Student: Which surface of the target does this binder cover?

Tutor: The target is an exonuclease of the RNase T and DNA polymerase III family from an unclassified Alcanivorax, possibly just one domain. The 82-residue minibinder covers an arginine-rich patch, a site lined with tyrosines and acidic residues, and a proline-rich tail. The structures here are predicted, and the binding outcomes are computed from them rather than measured.

Student: Here is the target: MSRPILIVDLEATCWRDKHTAPADKEVIEIGCALVASDGKVLDDFSTFVKPLLHTNLTSFCTELTTITQSDVDTAPGYPEACQLVDEWLGQRVRGLVWGSWGNYDRYQLLEEKSRHCAAPAFLGVPHINLKRLWARSQGIPPRGMTRALAYAGIQPEGTHHRGIDDVRNIAKLLPGISRQLINHAVASWAPYPEPGKRT

And here is the starting binder: HIRTILEKLLEEFEEDLEEAFEEISIFAEVNPNWKIINKLLKKAIAKTMKKYEKKIKKNGADLEEGTEKMEEIVTLKLQKPL

Predicted structure:
């Protein structure tokens, strides 16, 4: 019997202009769901996070995520947010696998670890790229979550670009992912080399 | 609810961009260097935009609107590349 997978989705500070955006994106929401192989969300948790470097959200960021300045101003900083995730997850981190829709969230958490000297415990367990595994399972090229839901005929719920709602929607795609591919990805997992610092 | 020619071309643009980004993602898993990754992302965007600017012109669709919407797609994709 396969164990549930921790699905994670991050939202981060963002800028419309790609040429002038600061290199230092910062997490502003951590969304988490423990999801059974049939897509059932067994438990979930989310927290907003107060950014350290760029404390004022752009209007573009709020438009995209619906996360307001008040949400982040009243939120824990990143180290405390990690502690809240760890308290919620508890002993369930033992033997866990975590996944995200793509590799970005893992890279972002590694950057935050470097910035804050703090990380959630799940960062140390195997990571799987659910987007790639789903695409391989379906026999099509990888695509973003919304387009994957449309392909599968699944109605999204909640607000897209909110970490908690995105993990719930990614959970709906999990039954379409081959267990054999998941098991292979986990068995062959090795810690990825950390990306170089963004400049 | 009939899709325009431009809407179909923008959908194809997004698909081609996602495929190019996946190739970069595979490279990044072995060679995790953000400076190189960002350079590859910029190249893929420029190449794909140029391809679809030509297709938009060839099909008689509004190039200014098409370019603006392609830039919007790029902006969103760059929030979580890879």

Which direction does the affinity move with the binder edits E22→I + W34→V + E71→Q?

Tutor: Sharply downward, in the prediction. Binder E22 forms a salt bridge with target R132, W34 rests against target Y107, P195 and R198, and E71 has no steady partner. The variant cannot be placed reliably. Losing a charge and a broad aromatic face could both matter, but their effects aren't separable.

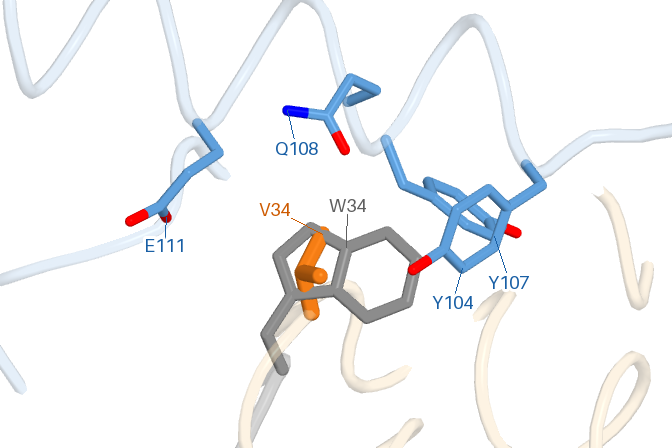
W34→V with target Y104, Y107, Q108 and E111; close-ups show old side chains in gray, new ones in orange and target residues in blue. The close-ups each come from a single predicted structure, whose polar contacts are dashed; a bond that most other predictions lack is treated as absent in the text.

Student: What would you expect from applying E71→H + K77→E + P81→K to the start?

Tutor: Expect much weaker binding. In the start, P81 sits against target Y104 and K77 grazes target G144. Lysine at 81 may loosen a tail that proline stiffens, though the new arrangement is too uncertain to show that.

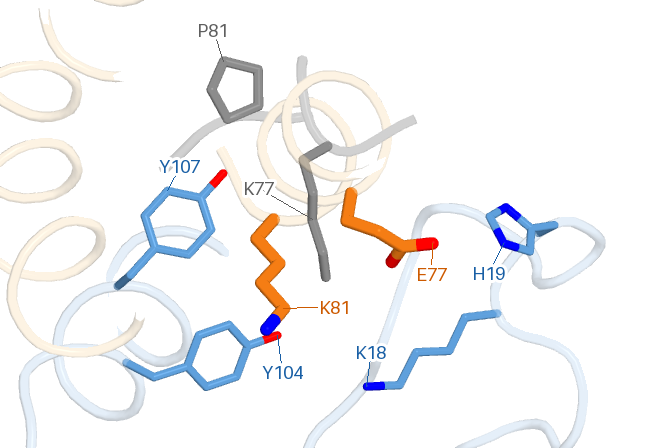
P81→K and K77→E with target K18, H19, Y104 and Y107.

Student: Does the E14→D + E18→W variant enhance binding?

Tutor: No, it greatly reduces predicted binding. Binder E14 leans on target R147, while E18 pairs with that arginine's charge and hydrogen-bonds to the backbone of target G144. No dependable pose emerges. Aspartate has less reach and tryptophan is bulky and uncharged, so either might suit this basic patch poorly.

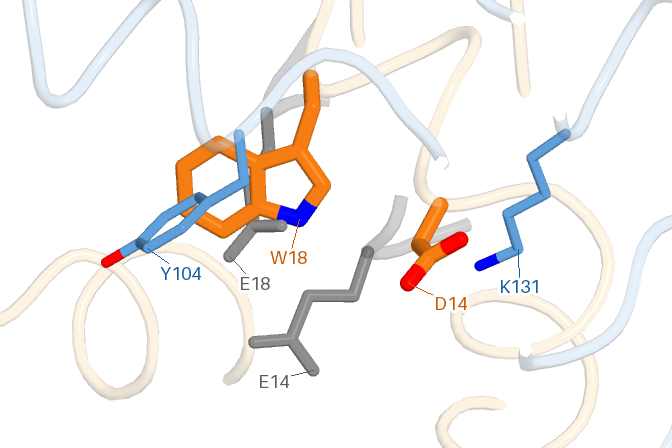
E18→W and E14→D with target Y104 and K131.

Student: Characterise the binding outcome of E18→A + P32→Y + W34→I.

Tutor: Impaired binding, as modelled. Binder P32 lies along target P193, E194 and P195, with a backbone hydrogen bond to G196, whereas Y32 only brushes target Y107 and E111. Binder I34 keeps none of the tryptophan's steady contacts, and A18 gives up the salt bridge and merely skims target P142. All three positions lose contact, so the blame may be shared.

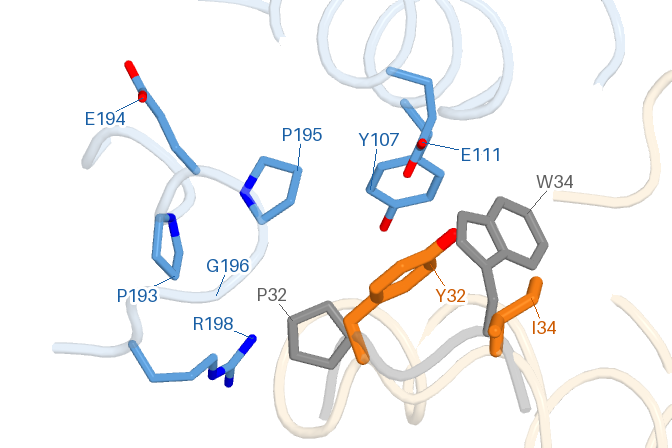
P32→Y and W34→I with target Y107, E111, P193, E194, P195, G196 and R198.

Student: Which way does the affinity go with E18→H + N33→R + L82→K?

Tutor: Far downward, by the prediction. Binder L82 shares a backbone hydrogen bond with target N103 and touches Y107, while binder N33 hardly reaches target G196. The new contacts are uncertain, but removing an acid and adding positive charges plausibly works against a surface so rich in arginine.

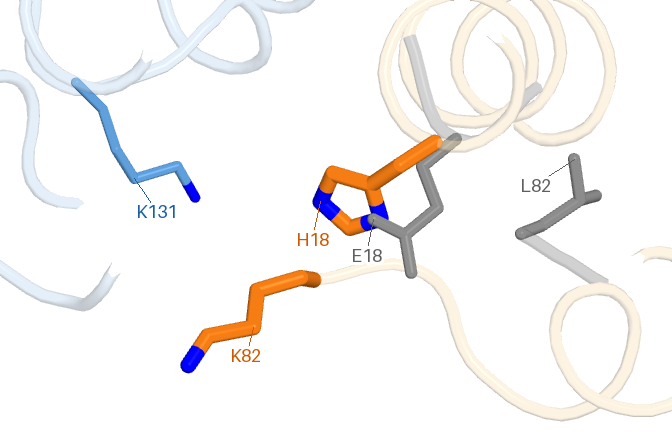
L82→K and E18→H with target K131.

Student: What should I expect from E14→I + E71→Y + L76→R?

Tutor: Expect far weaker binding. Binder E14 meets target R147, L76 lightly touches target F60 and L64, and E71 makes no lasting contact. Arginine may be unwelcome beside those hydrophobic residues, but without a trustworthy pose the contacts don't explain so large a loss.

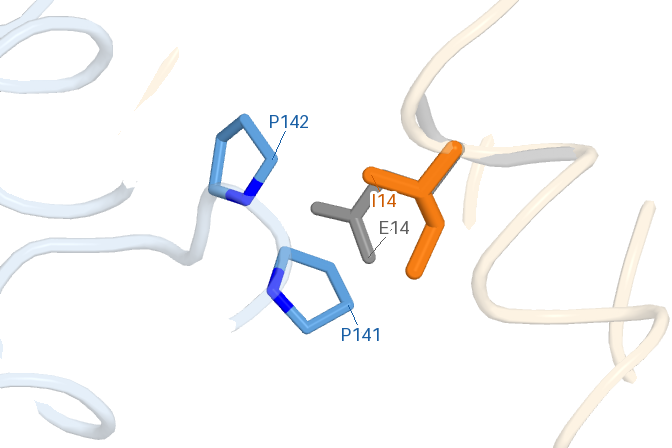
E14→I with target P141 and P142.

Student: Does V74→E + P81→Y enhance binding?

Tutor: No, predicted binding drops steeply, and the binder's placement is unresolved. The variant removes the proline that lies against target Y104. Binder V74 has no steady target contact, so any harm from glutamate there may be indirect, perhaps through the binder's fold.

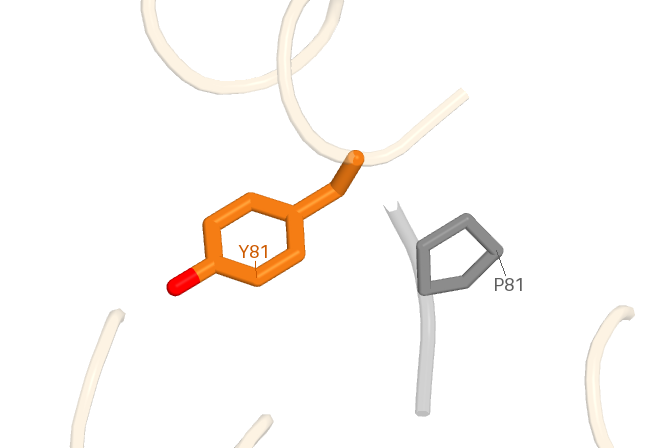
A close-up of the binder edit P81→Y.

Student: Characterise the outcome of E18→L + E22→D + L76→V.

Tutor: Severely impaired binding in the prediction, so the start remains the running best. Leucine cannot reproduce the salt bridge from binder E18 to target R147. Binder D22 keeps its charge, and V76 trims a marginal contact residue. That makes position 18 a reasonable suspect, although the edits come together and yield no reliable pose.

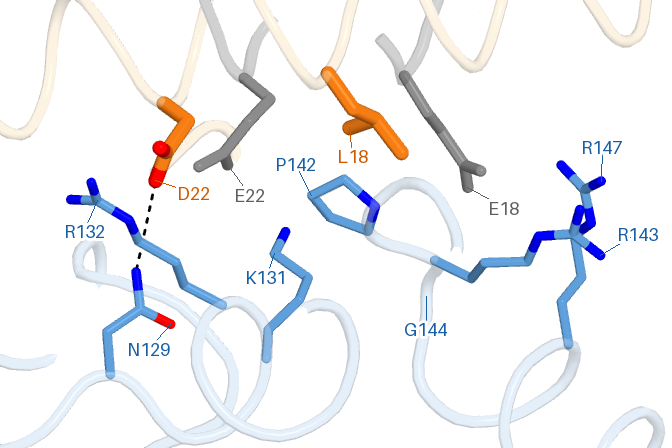
E18→L and E22→D with target N129, K131, R132, P142, R143, G144 and R147.

Student: Which direction does the affinity move with E19→I + L82→T?

Tutor: Upward, as predicted, and both edits enter the running best. Binder I19 rests on target P141 as the glutamate does, and a nonpolar side chain probably suits that ring better. Binder T82 trades leucine's contacts with target N103 and Y107 for hydrogen bonds to the W101 backbone and K131, plus contact with G102 and Y104. Binder E18 also switches its salt bridge from target R147 to K131. Neither edit can be credited alone.

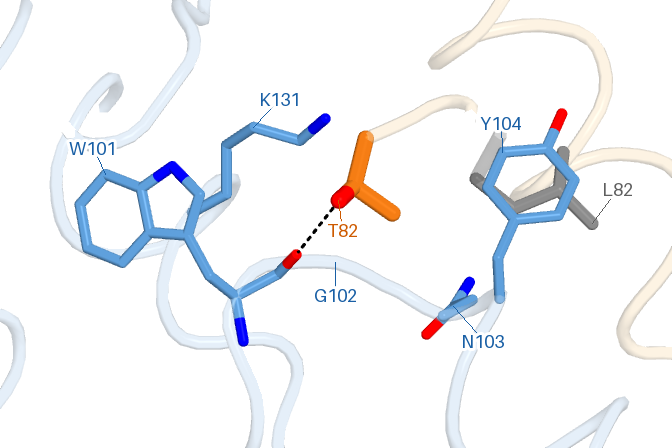
L82→T with target W101, G102, N103, Y104 and K131.

Student: What would you expect if E18→I + F21→Y + I24→V were added to that running best?

Tutor: Expect a large loss of binding. Binder E18 pairs with target K131, the F21 backbone hydrogen-bonds to target Y104, and I24 just reaches the same tyrosine. The variant has no convincing pose. Isoleucine rules out the salt bridge, a plausible cause, but the other edits could contribute.

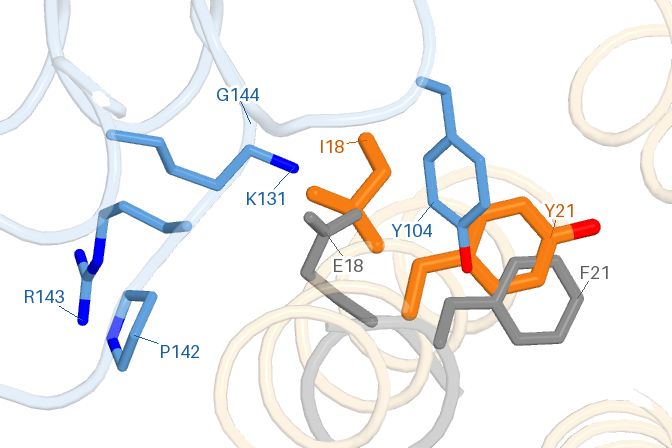
E18→I and F21→Y with target Y104, K131, P142, R143 and G144.

Student: Does the E14→P + E22→D variant enhance binding?

Tutor: No, it reduces modelled binding drastically, leaving the new contacts unknown. In the running best, E14 only grazes target R147, while E22 engages target N129, K131 and P142. Proline may distort the binder's first helix, and the shorter acid may fit this particular arrangement less well.

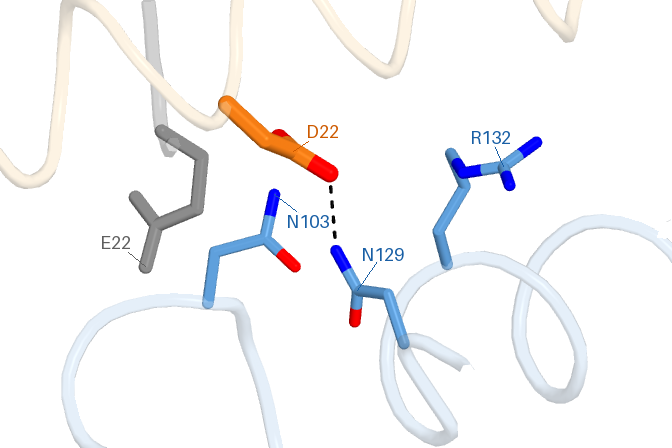
E22→D with target N103, N129 and R132.

Student: Characterise the binding outcome of P32→Y + P81→I.

Tutor: Greatly impaired binding, as computed. In the running best, P32 lies against target Y107 and L110, and P81 against target Y104. Neither replacement holds a steady contact. The binder shifts, and its E15 loses a salt bridge to target R147. The prolines may supply loop shape as well as contact.

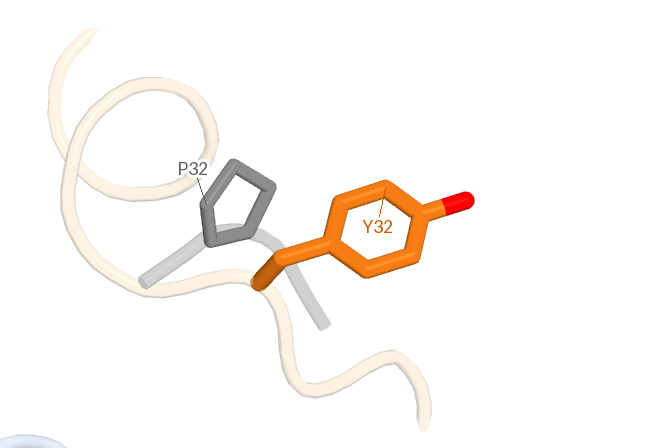
A close-up of the binder edit P32→Y.

Student: Where does the affinity go with I26→K + T75→I + T82→F?

Tutor: Upward in the prediction, and all three edits join I19 in the running best. Binder F82 lies against target Y107 and forms backbone hydrogen bonds with N103 and Y104, replacing threonine's bonds to target W101 and K131. Binder I75 keeps target R16 and F60 as neighbours, while binder K26 touches target R132 more lightly than isoleucine does. The pose shifts, returning binder E18 to target G144 and R147. Better nonpolar packing at 75 and 82 could explain the gain, but no edit is isolated.

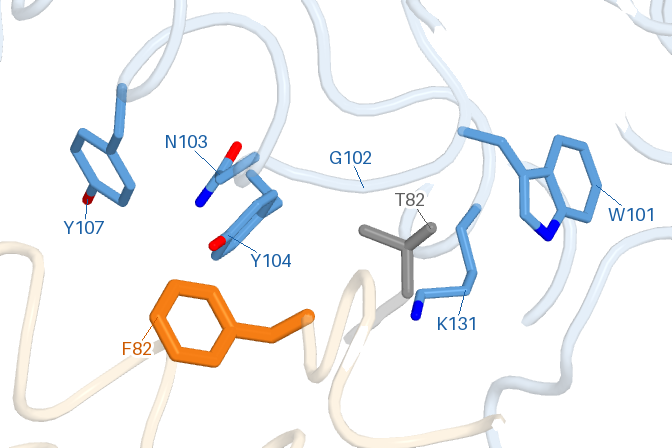
T82→F with target W101, G102, N103, Y104, Y107 and K131.

Student: What would you expect from E15→T + E22→D + K26→I?

Tutor: Expect roughly unchanged binding, so the running best stands. Binder T15 replaces salt bridges to target R143 and R147 with a hydrogen bond to R147, and binder E14 gains a salt bridge there, perhaps compensating. Binder D22 still pairs with target R132, which I26, like the lysine, scarcely touches. The shorter acid appears tolerable in this setting.

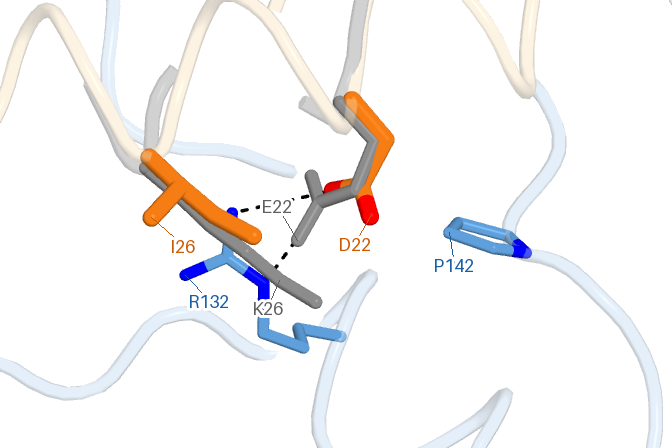
E22→D and K26→I with target R132 and P142.

Student: Does E14→S + E29→D enhance binding?

Tutor: No, predicted binding falls a long way, with no reliable placement. Binder E14 rests on target R147, and E29 links target N103, R132 and Y192. Aspartate may be too short to serve those partners, or losing the glutamate at 14 may be responsible.

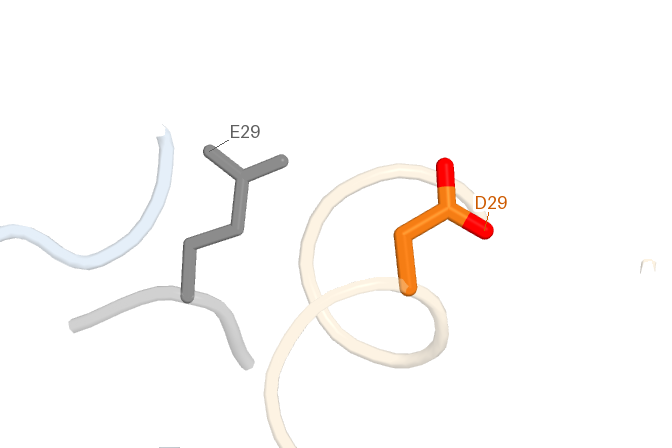
A close-up of the binder edit E29→D.

Student: Which design ranks best overall?

Tutor: The one carrying E19→I + I26→K + T75→I + L82→F relative to the start. It is predicted to bind far better than the start, with a confidently modelled interface.

Its sequence is: HIRTILEKLLEEFEEDLEIAFEEISKFAEVNPNWKIINKLLKKAIAKTMKKYEKKIKKNGADLEEGTEKMEEIVILKLQKPF

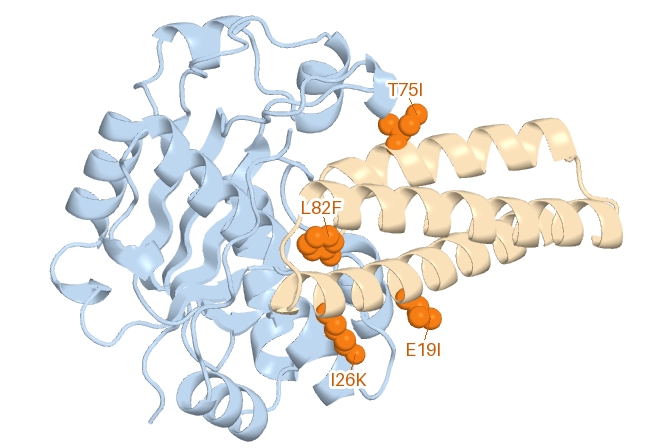
The whole final complex, with the target pale blue, the binder pale orange and side chains that differ from the start as orange spheres.

Student: So what does this target want from a binder?

Tutor: The predictions favor an acidic first helix, with binder positions 14, 15, 18, 22 and 29 facing target R132, R143 and R147. Glutamate is the safest choice at 14, 18 and 29, while threonine at 15 and aspartate at 22 can be tolerated. They also favor nonpolar side chains at binder 19, 75 and 82, against target P141, F60 and Y107 respectively.

The best design keeps P32 and W34 along the target's proline-rich tail, and P81 against target Y104. Its K80 pairs with target D9 and D105, suggesting a need for positive charge there, though no variant tests it.

The predictions disfavor variants that remove the acid at binder 18, shrink W34, replace either loop proline or put proline in the first helix. Every variant combines edits, so each preference for a single position remains an inference.